A tryptophan sits midway along a helix of the Staphylococcus competence protein ComK, and that helix, together with the strands beside it, forms most of the site considered here.

Target sequence: MHSSANILYLHTQKSTQTKTLCQHLNHYYIYPTTPYNVVKYLLEINNKSLTVQLKHAKAMLKINKLVPIFIHDTLILFPLKPKRAPIQYYINAHSISGVKTKGSASIIQFNNSQFLTIDEPYHLILKKWQESIVLIHLFKQTYN

Starting minibinder, 83 residues: MKEKDFNEEEKKMVKMLRDFSKDLTDKYKNLKKQWGDPEVLNDTKKFIRNAQKMVAKKIKGQSPKVIKFAKELFKEVEKVMKQ

Here is the predicted structure of the unmutated complex.
Amino acid sequence: MHSSANILYLHTQKSTQTKTLCQHLNHYYIYPTTPYNVVKYLLEINNKSLTVQLKHAKAMLKINKLVPIFIHDTLILFPLKPKRAPIQYYINAHSISGVKTKGSASIIQFNNSQFLTIDEPYHLILKKWQESIVLIHLFKQTYN
Amino acid sequence: MKEKDFNEEEKKMVKMLRDFSKDLTDKYKNLKKQWGDPEVLNDTKKFIRNAQKMVAKKIKGQSPKVIKFAKELFKEVEKVMKQ
């Protein structure tokens, strides 16, 4: 069983099979499956289901796409692409300390001063970070 | 207002509002210290104001005391952003 502690992000690793890099503060782990399935697994080991978390988040945020997923108090993963995209990132909003533009790409700084350069629009990342922060606080109050 | 002025249901919401507002000011201060770019700071202010609007919509059914408390906290966050 692998810990859900101190995750920064999940990223698709393409090779002969689809794998997922799970970046933690001080180490990484490679899951032999898609980022979507890793999110399901992380929810399951925290006694939650993806269907329930999506239903609640959609209702709280009034959104239907790219829905942030609350797993626990320090792990809220937001997607930047639809479930079936060949390359995905899921970013832990709790671990973000800053976001900056780099041309058409974005730079995410995490709490441990690690940086992730990601080929996604700056305003999309800001929007998802905003939604995730709101969700953290609303979810903790409503559903504990 | 003081926490003693709130009933048990209101105290839960008050705690959430305090934690939310502290989280927002900490994020703003950290971004200001680390990046300092006026465009990034302006976008961060927009981010914070939008987050507050979302929470304000969610708490509309709360007591007048809780709504007043939220408004005071949001004003304090705004003061931090104007420094």

All structures and binding effects here are model predictions, and experiments might show otherwise.

The binder initially lays helices 1 and 2 against the target helix, meeting the tryptophan, Trp129, with its own Lys27, Leu31 and Phe47. Each step makes one substitution in the reference, meaning the best binder so far.

## Step 1: F20Y

True or false: F20Y binds less tightly than the reference? True, far less tightly, by prediction. Phe20, on binder helix 1, rests against the target's His137, whereas the tyrosine variant cannot be placed reliably. The added hydroxyl may lack room or a polar partner. Phe20 stays.

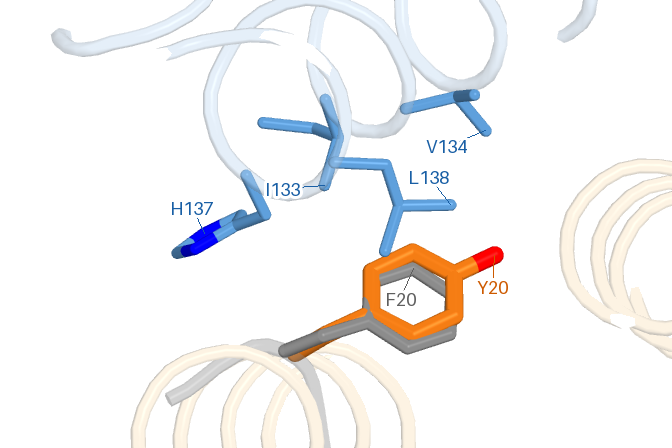
F20Y, with the old side chain gray, the new one orange, and target Ile133, Val134, His137 and Leu138 blue. Dashes in these pictures mark polar contacts in a single prediction; the description keeps to bonds found in a majority of the models.

## Step 2: A51Q

Does A51Q damage binding? It does; predicted binding suffers badly. Ala51, on binder helix 2, just grazes target Gln130 and Val134, and glutamine leaves the binding mode uncertain. The gap probably admits only a small side chain, so alanine is kept.

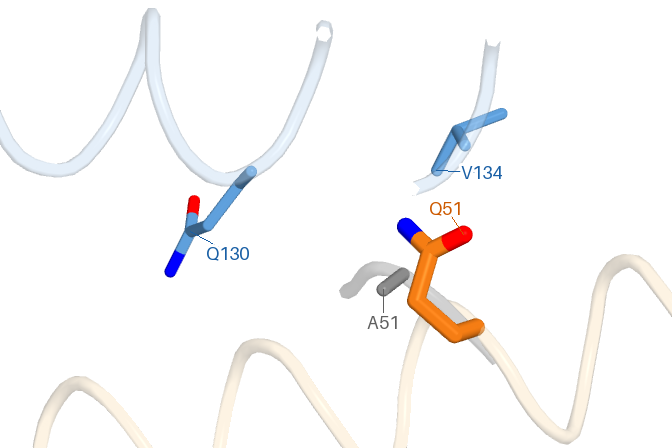
A51Q beside target Gln130 and Val134.

## Step 3: M16L

Does M16L leave binding better or worse? Worse, as modelled. Met16, on binder helix 1, touches target His137 and Gln141, but leucine reaches only Gln141. New contacts elsewhere, with target Lys100, Gln109 and Leu126, apparently cannot make up for losing methionine's longer reach. Met16 stays.

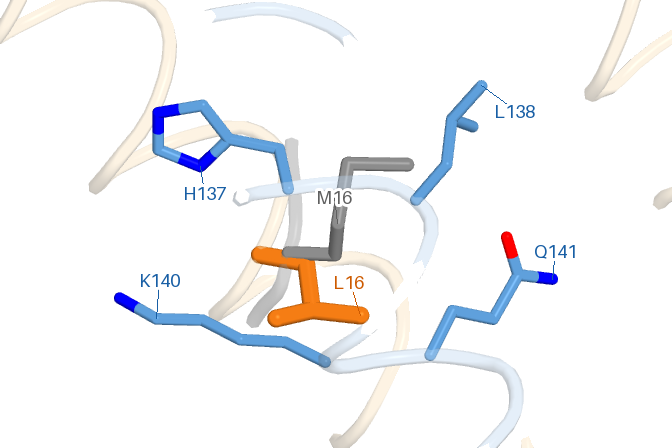
M16L with target His137, Leu138, Lys140 and Gln141.

## Step 4: D23N

True or false: D23N weakens binding? True, and the predicted loss is large. Asp23, on binder helix 1, lies against target His137 and hydrogen-bonds to it; asparagine yields no dependable complex. Since the two side chains are similar in size, the carboxylate itself seems important. D23N is dropped.

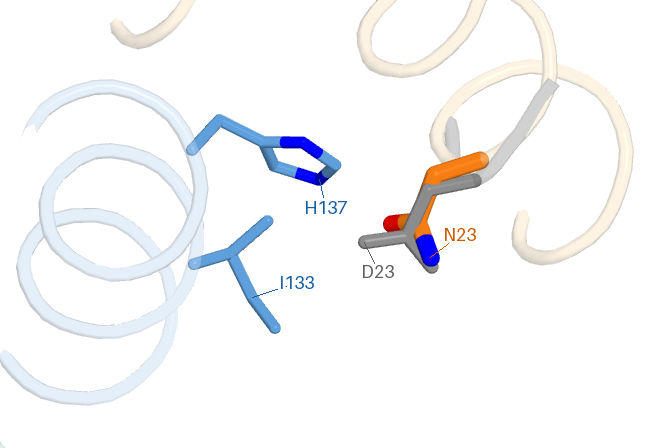
D23N near target Ile133 and His137.

## Step 5: D23L

Does D23L harm binding? It does, severely, in the model. Leucine cannot reproduce the hydrogen bond to target His137, and again the binder has no clear placement. With both an amide and a hydrocarbon failing, a charged acceptor looks necessary. Asp23 remains.

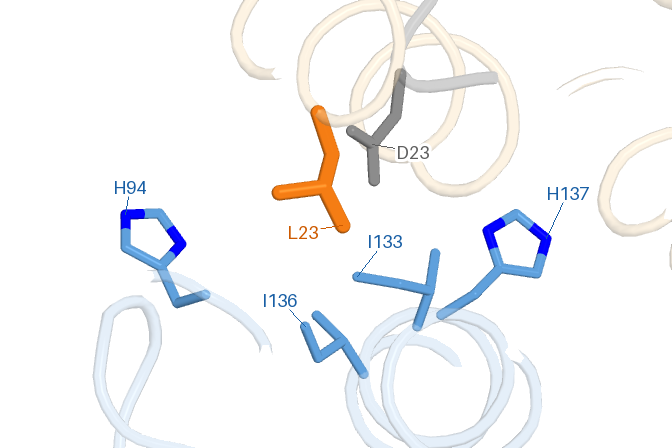
D23L among target His94, Ile133, Ile136 and His137.

## Step 6: V40L

Is binding better or worse with V40L? Neither; predicted binding is about equal. Val40, on binder helix 2, only brushes target Val99, Lys100 and Tyr122. Leucine settles more firmly against the latter two, apparently too little to matter, and is not adopted.

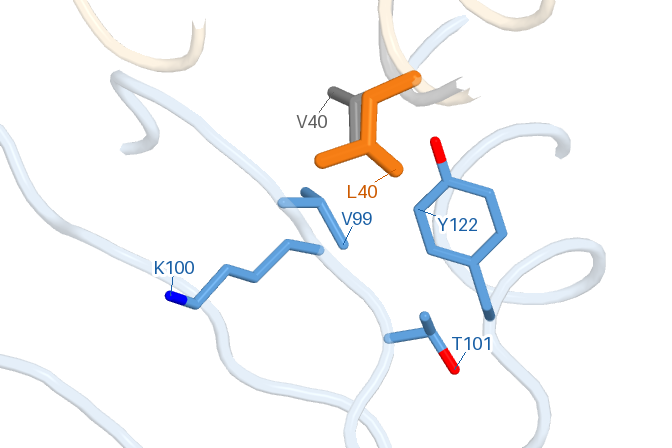
V40L with target Val99, Lys100, Thr101 and Tyr122.

## Step 7: D43N

True or false: D43N binds less tightly than the reference? False; it is predicted to bind more tightly. Asp43, on binder helix 2, hydrogen-bonds to target Tyr122. Asparagine stays against that ring but bonds instead to the target backbone at Val99, plausibly because its amide can donate a hydrogen bond.

Nearby, binder Asp37 gains a salt bridge to target Lys100 and binder Glu39 gains hydrogen bonds to target Thr101, although binder Lys27 leaves target Trp129. This variant becomes the reference.

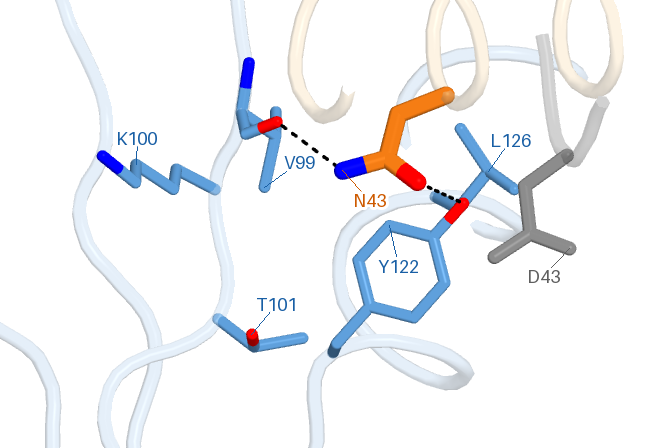
D43N among target Val99, Lys100, Thr101, Tyr122 and Leu126.

## Step 8: M16Y

Does M16Y damage binding? It does; computed binding falls sharply. Binder Met16 lies along target His137 and Gln141, while tyrosine gives no trustworthy arrangement. Taken with leucine's result, this suggests a need for a slender, flexible chain. Methionine is retained.

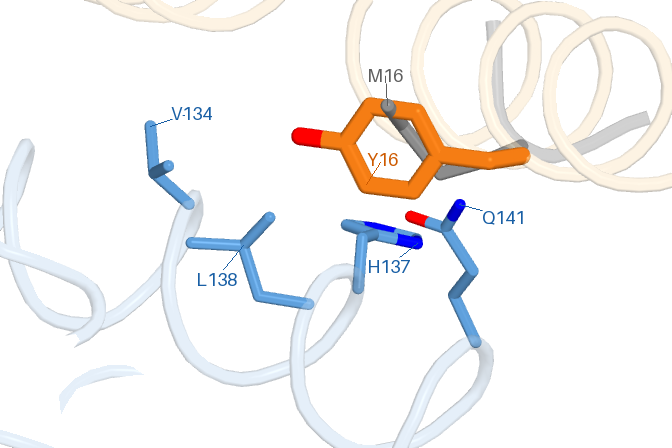
M16Y beside target Val134, His137, Leu138 and Gln141.

## Step 9: E39R

Does E39R leave binding better or worse? Far worse, by prediction. Glu39, on binder helix 2, touches target Lys100 and hydrogen-bonds to the side chain and backbone of target Thr101. Arginine merely skims that threonine.

Binder Asp37 and Val40 also lose their respective salt bridge and contact with target Lys100, and binder Asn43 loses its backbone bond, though binder Lys27 regains target Trp129. A positive charge beside the target lysine probably unsettles the whole network. Glu39 stays.

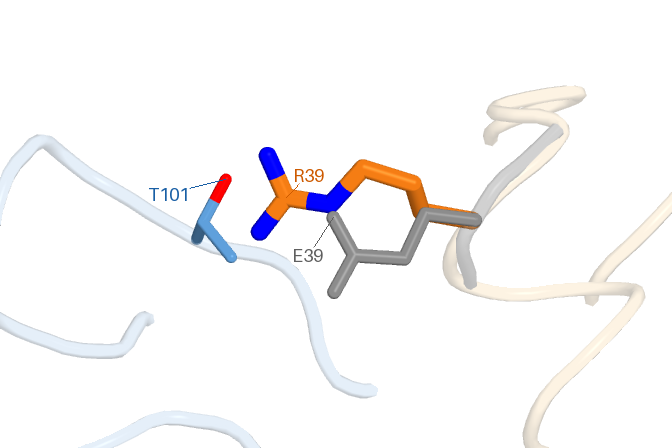
E39R near target Thr101, with the old binder laid onto the new pose.

## Step 10: N50E

True or false: N50E loosens binding? True; it is expected to bind less tightly. Asn50, on binder helix 2, hydrogen-bonds to target Gln130. Glutamate keeps the contact but loses the bond, perhaps because it is longer and cannot act as a donor. Asn50 is kept.

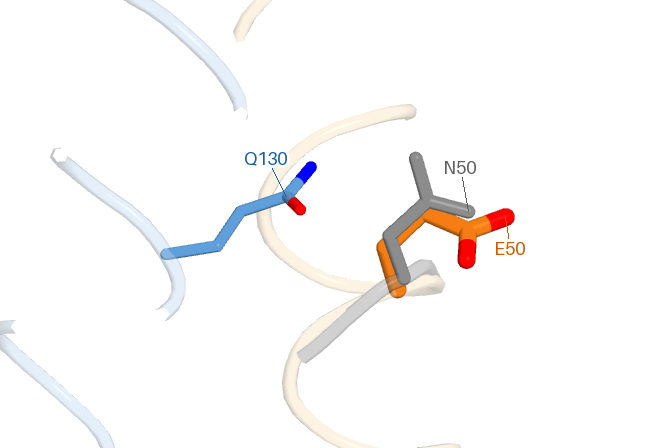
N50E next to target Gln130.

## Step 11: K27V

Does K27V hurt binding? It does, with a large predicted loss. Lys27, on binder helix 1, leans on target Ile133, whereas valine meets target Trp129. Binder Phe47 also parts from target Leu126, and binder Asn50 loses its bond to target Gln130. The short, branched side chain may shift how the binder sits, and it is not carried forward.

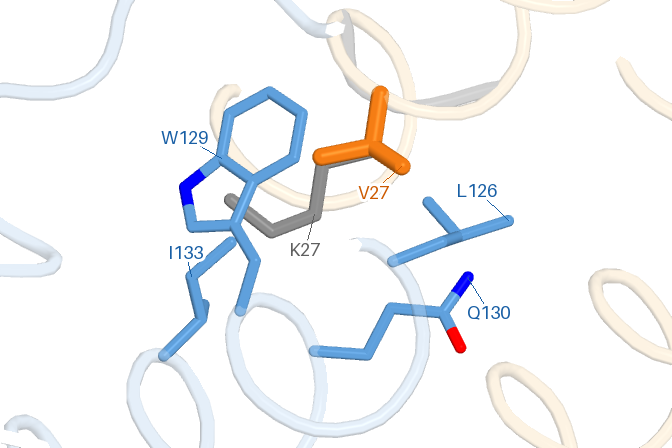
K27V with target Leu126, Trp129, Gln130 and Ile133, the old binder overlaid on the new pose.

## Step 12: M13L

Is binding better or worse with M13L? Neither; modelled binding is roughly unchanged. In the reference, Met13 of binder helix 1 makes only glancing contact with target Gln141, and leucine does the same. The reference stands.

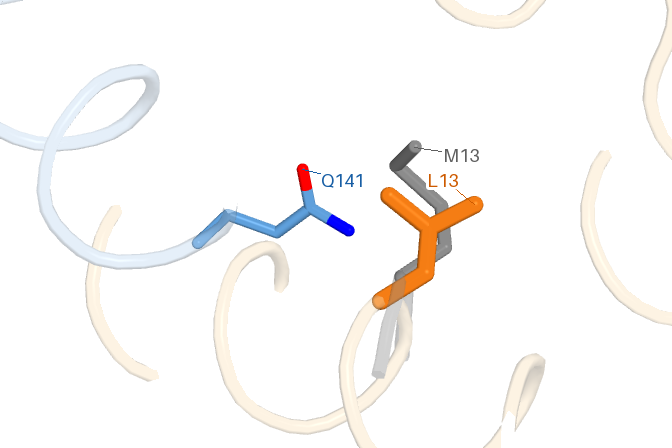
M13L near target Gln141.

## Step 13: V40F

True or false: V40F binds less tightly than the reference? False; predicted binding is far tighter. Binder Val40 touches target Lys100, but phenylalanine spreads across the target's Gly98, Val99, Lys100, Ile107, Gln109 and Phe115. A broad ring seems to cover these strands in a way leucine did not, although leucine was tried before D43N.

Binder Trp35 gives up target Gln109 and Phe115, and binder Phe47 leaves target Leu126. In exchange, binder Leu31 meets target Ser97, binder Thr44 hydrogen-bonds to that serine's backbone, and binder Gln34 bonds to target Gln109. V40F joins D43N in the reference.

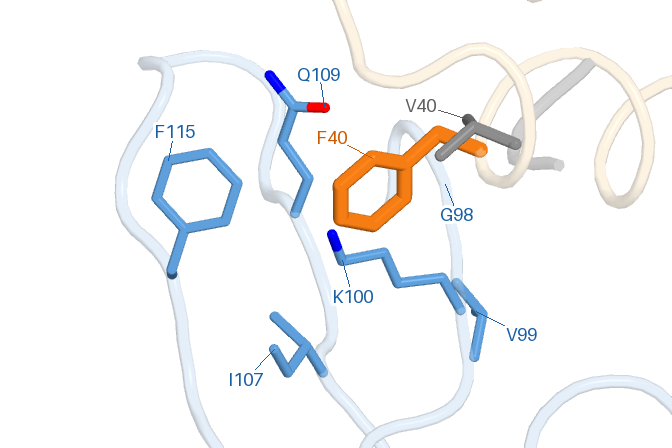
V40F with target Gly98, Val99, Lys100, Ile107, Gln109 and Phe115.

## Step 14: K27R

Does K27R damage binding? It doesn't; computed binding improves. Arginine keeps lysine's contact with target Ile133 and adds hydrogen bonds to the target backbone at His94 and Ile96, while binder Asn43 gains one to target Tyr122. Length and a tip rich in donors would explain both this gain and valine's loss. K27R enters the reference.

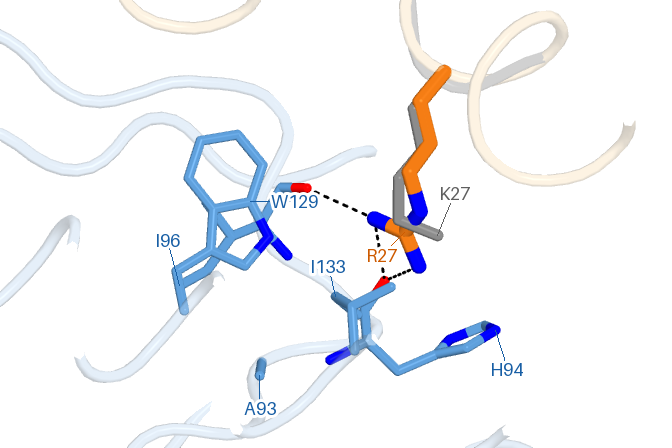
K27R among target Ala93, His94, Ile96, Trp129 and Ile133.

## Step 15: M13V

Does M13V leave binding better or worse? Neither; the prediction is about the same. Like methionine and leucine, valine hardly reaches target Gln141, suggesting that this position contributes little. Met13 stays.

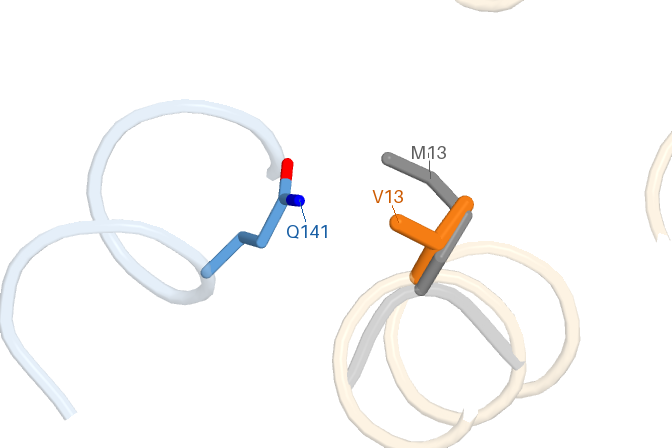
M13V beside target Gln141.

## Step 16: D37W

True or false: D37W weakens binding? False; predicted binding is roughly equal. Asp37, in the binder's loop, forms a salt bridge with target Lys100, while tryptophan makes no lasting target contact. Compensation may explain the tie: binder Glu39 takes over the bridge and binder Gln34 bonds to the backbone of target Asn111, though binder Lys58 leaves target Leu138. Asp37 is kept.

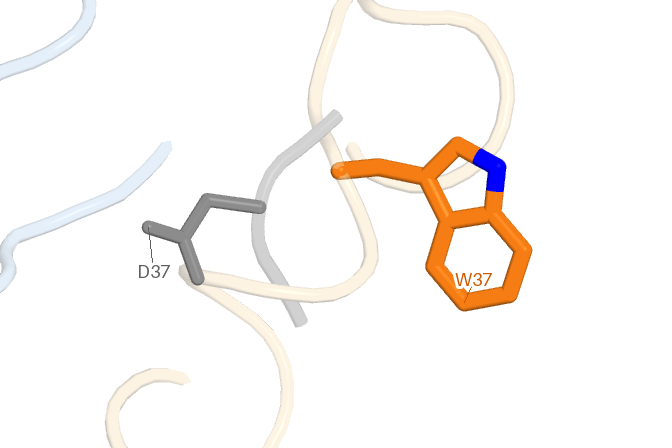
D37W, with the old binder laid onto the new pose and no target residue close enough to draw.

## Step 17: F20H

Does F20H impair binding? It does; modelled binding suffers. Histidine keeps binder Phe20's contact with target His137 and adds target Val134, so the contacts alone do not explain the loss. As with tyrosine, a more polar ring may be costly to bury. Phe20 remains.

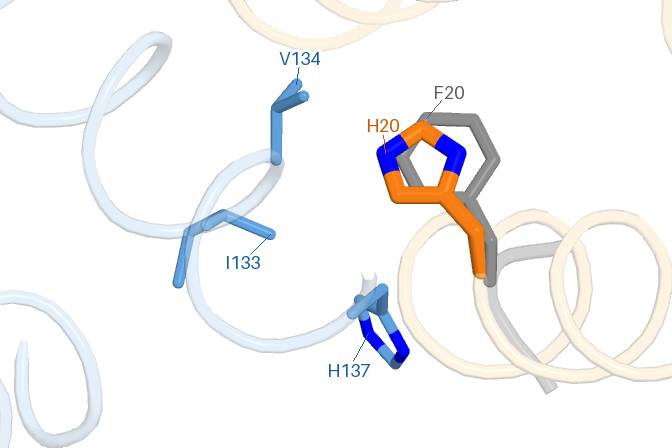
F20H with target Ile133, Val134 and His137.

## Step 18: F47T

Is binding better or worse with F47T? Worse, by prediction. Phe47, on binder helix 2, covers target Trp129, Gln130 and Ile133, and threonine misses the isoleucine. Binder Arg27 also loses its backbone bonds, and binder Asn43 its bond to target Tyr122, so the ring may brace neighbouring interactions. Phe47 stays.

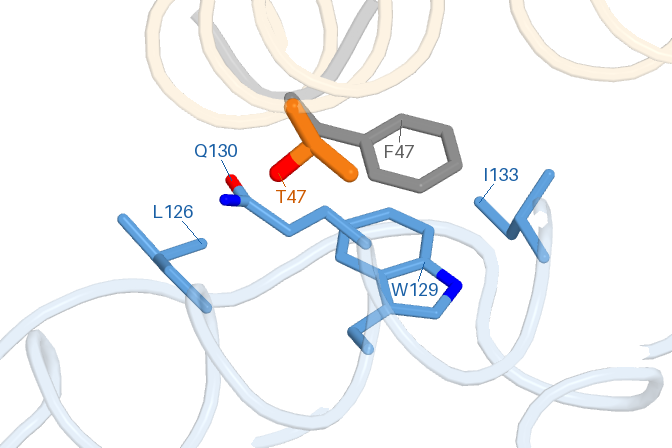
F47T beside target Leu126, Trp129, Gln130 and Ile133.

## What ComK asks of a binder

The best design overall carries K27R, V40F and D43N, and is predicted to bind far more tightly than the start.

Final sequence: MKEKDFNEEEKKMVKMLRDFSKDLTDRYKNLKKQWGDPEFLNNTKKFIRNAQKMVAKKIKGQSPKVIKFAKELFKEVEKVMKQ

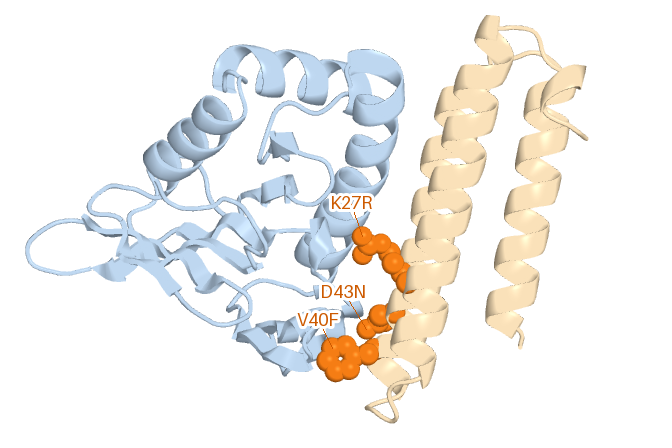
The final complex, with the target pale blue, the binder pale orange, and side chains that differ from the start as orange spheres.

Along the target helix, the predictions favor nonpolar rings at binder positions 20 and 47, flexible methionine at 16, aspartate at 23 for target His137, and asparagine at 50 for target Gln130. Toward the strands, they favor a broad ring at binder position 40 and side chains that hydrogen-bond to the target backbone: Arg27, Glu39 and Asn43.

Binder positions 13 and 37 tolerate the substitutions tried. The predictions argue against bulk at 51, polar rings at 20, branched or aromatic replacements at 16, neutral residues at 23, positive charge at 39, glutamate at 50, and short side chains at 27 or 47.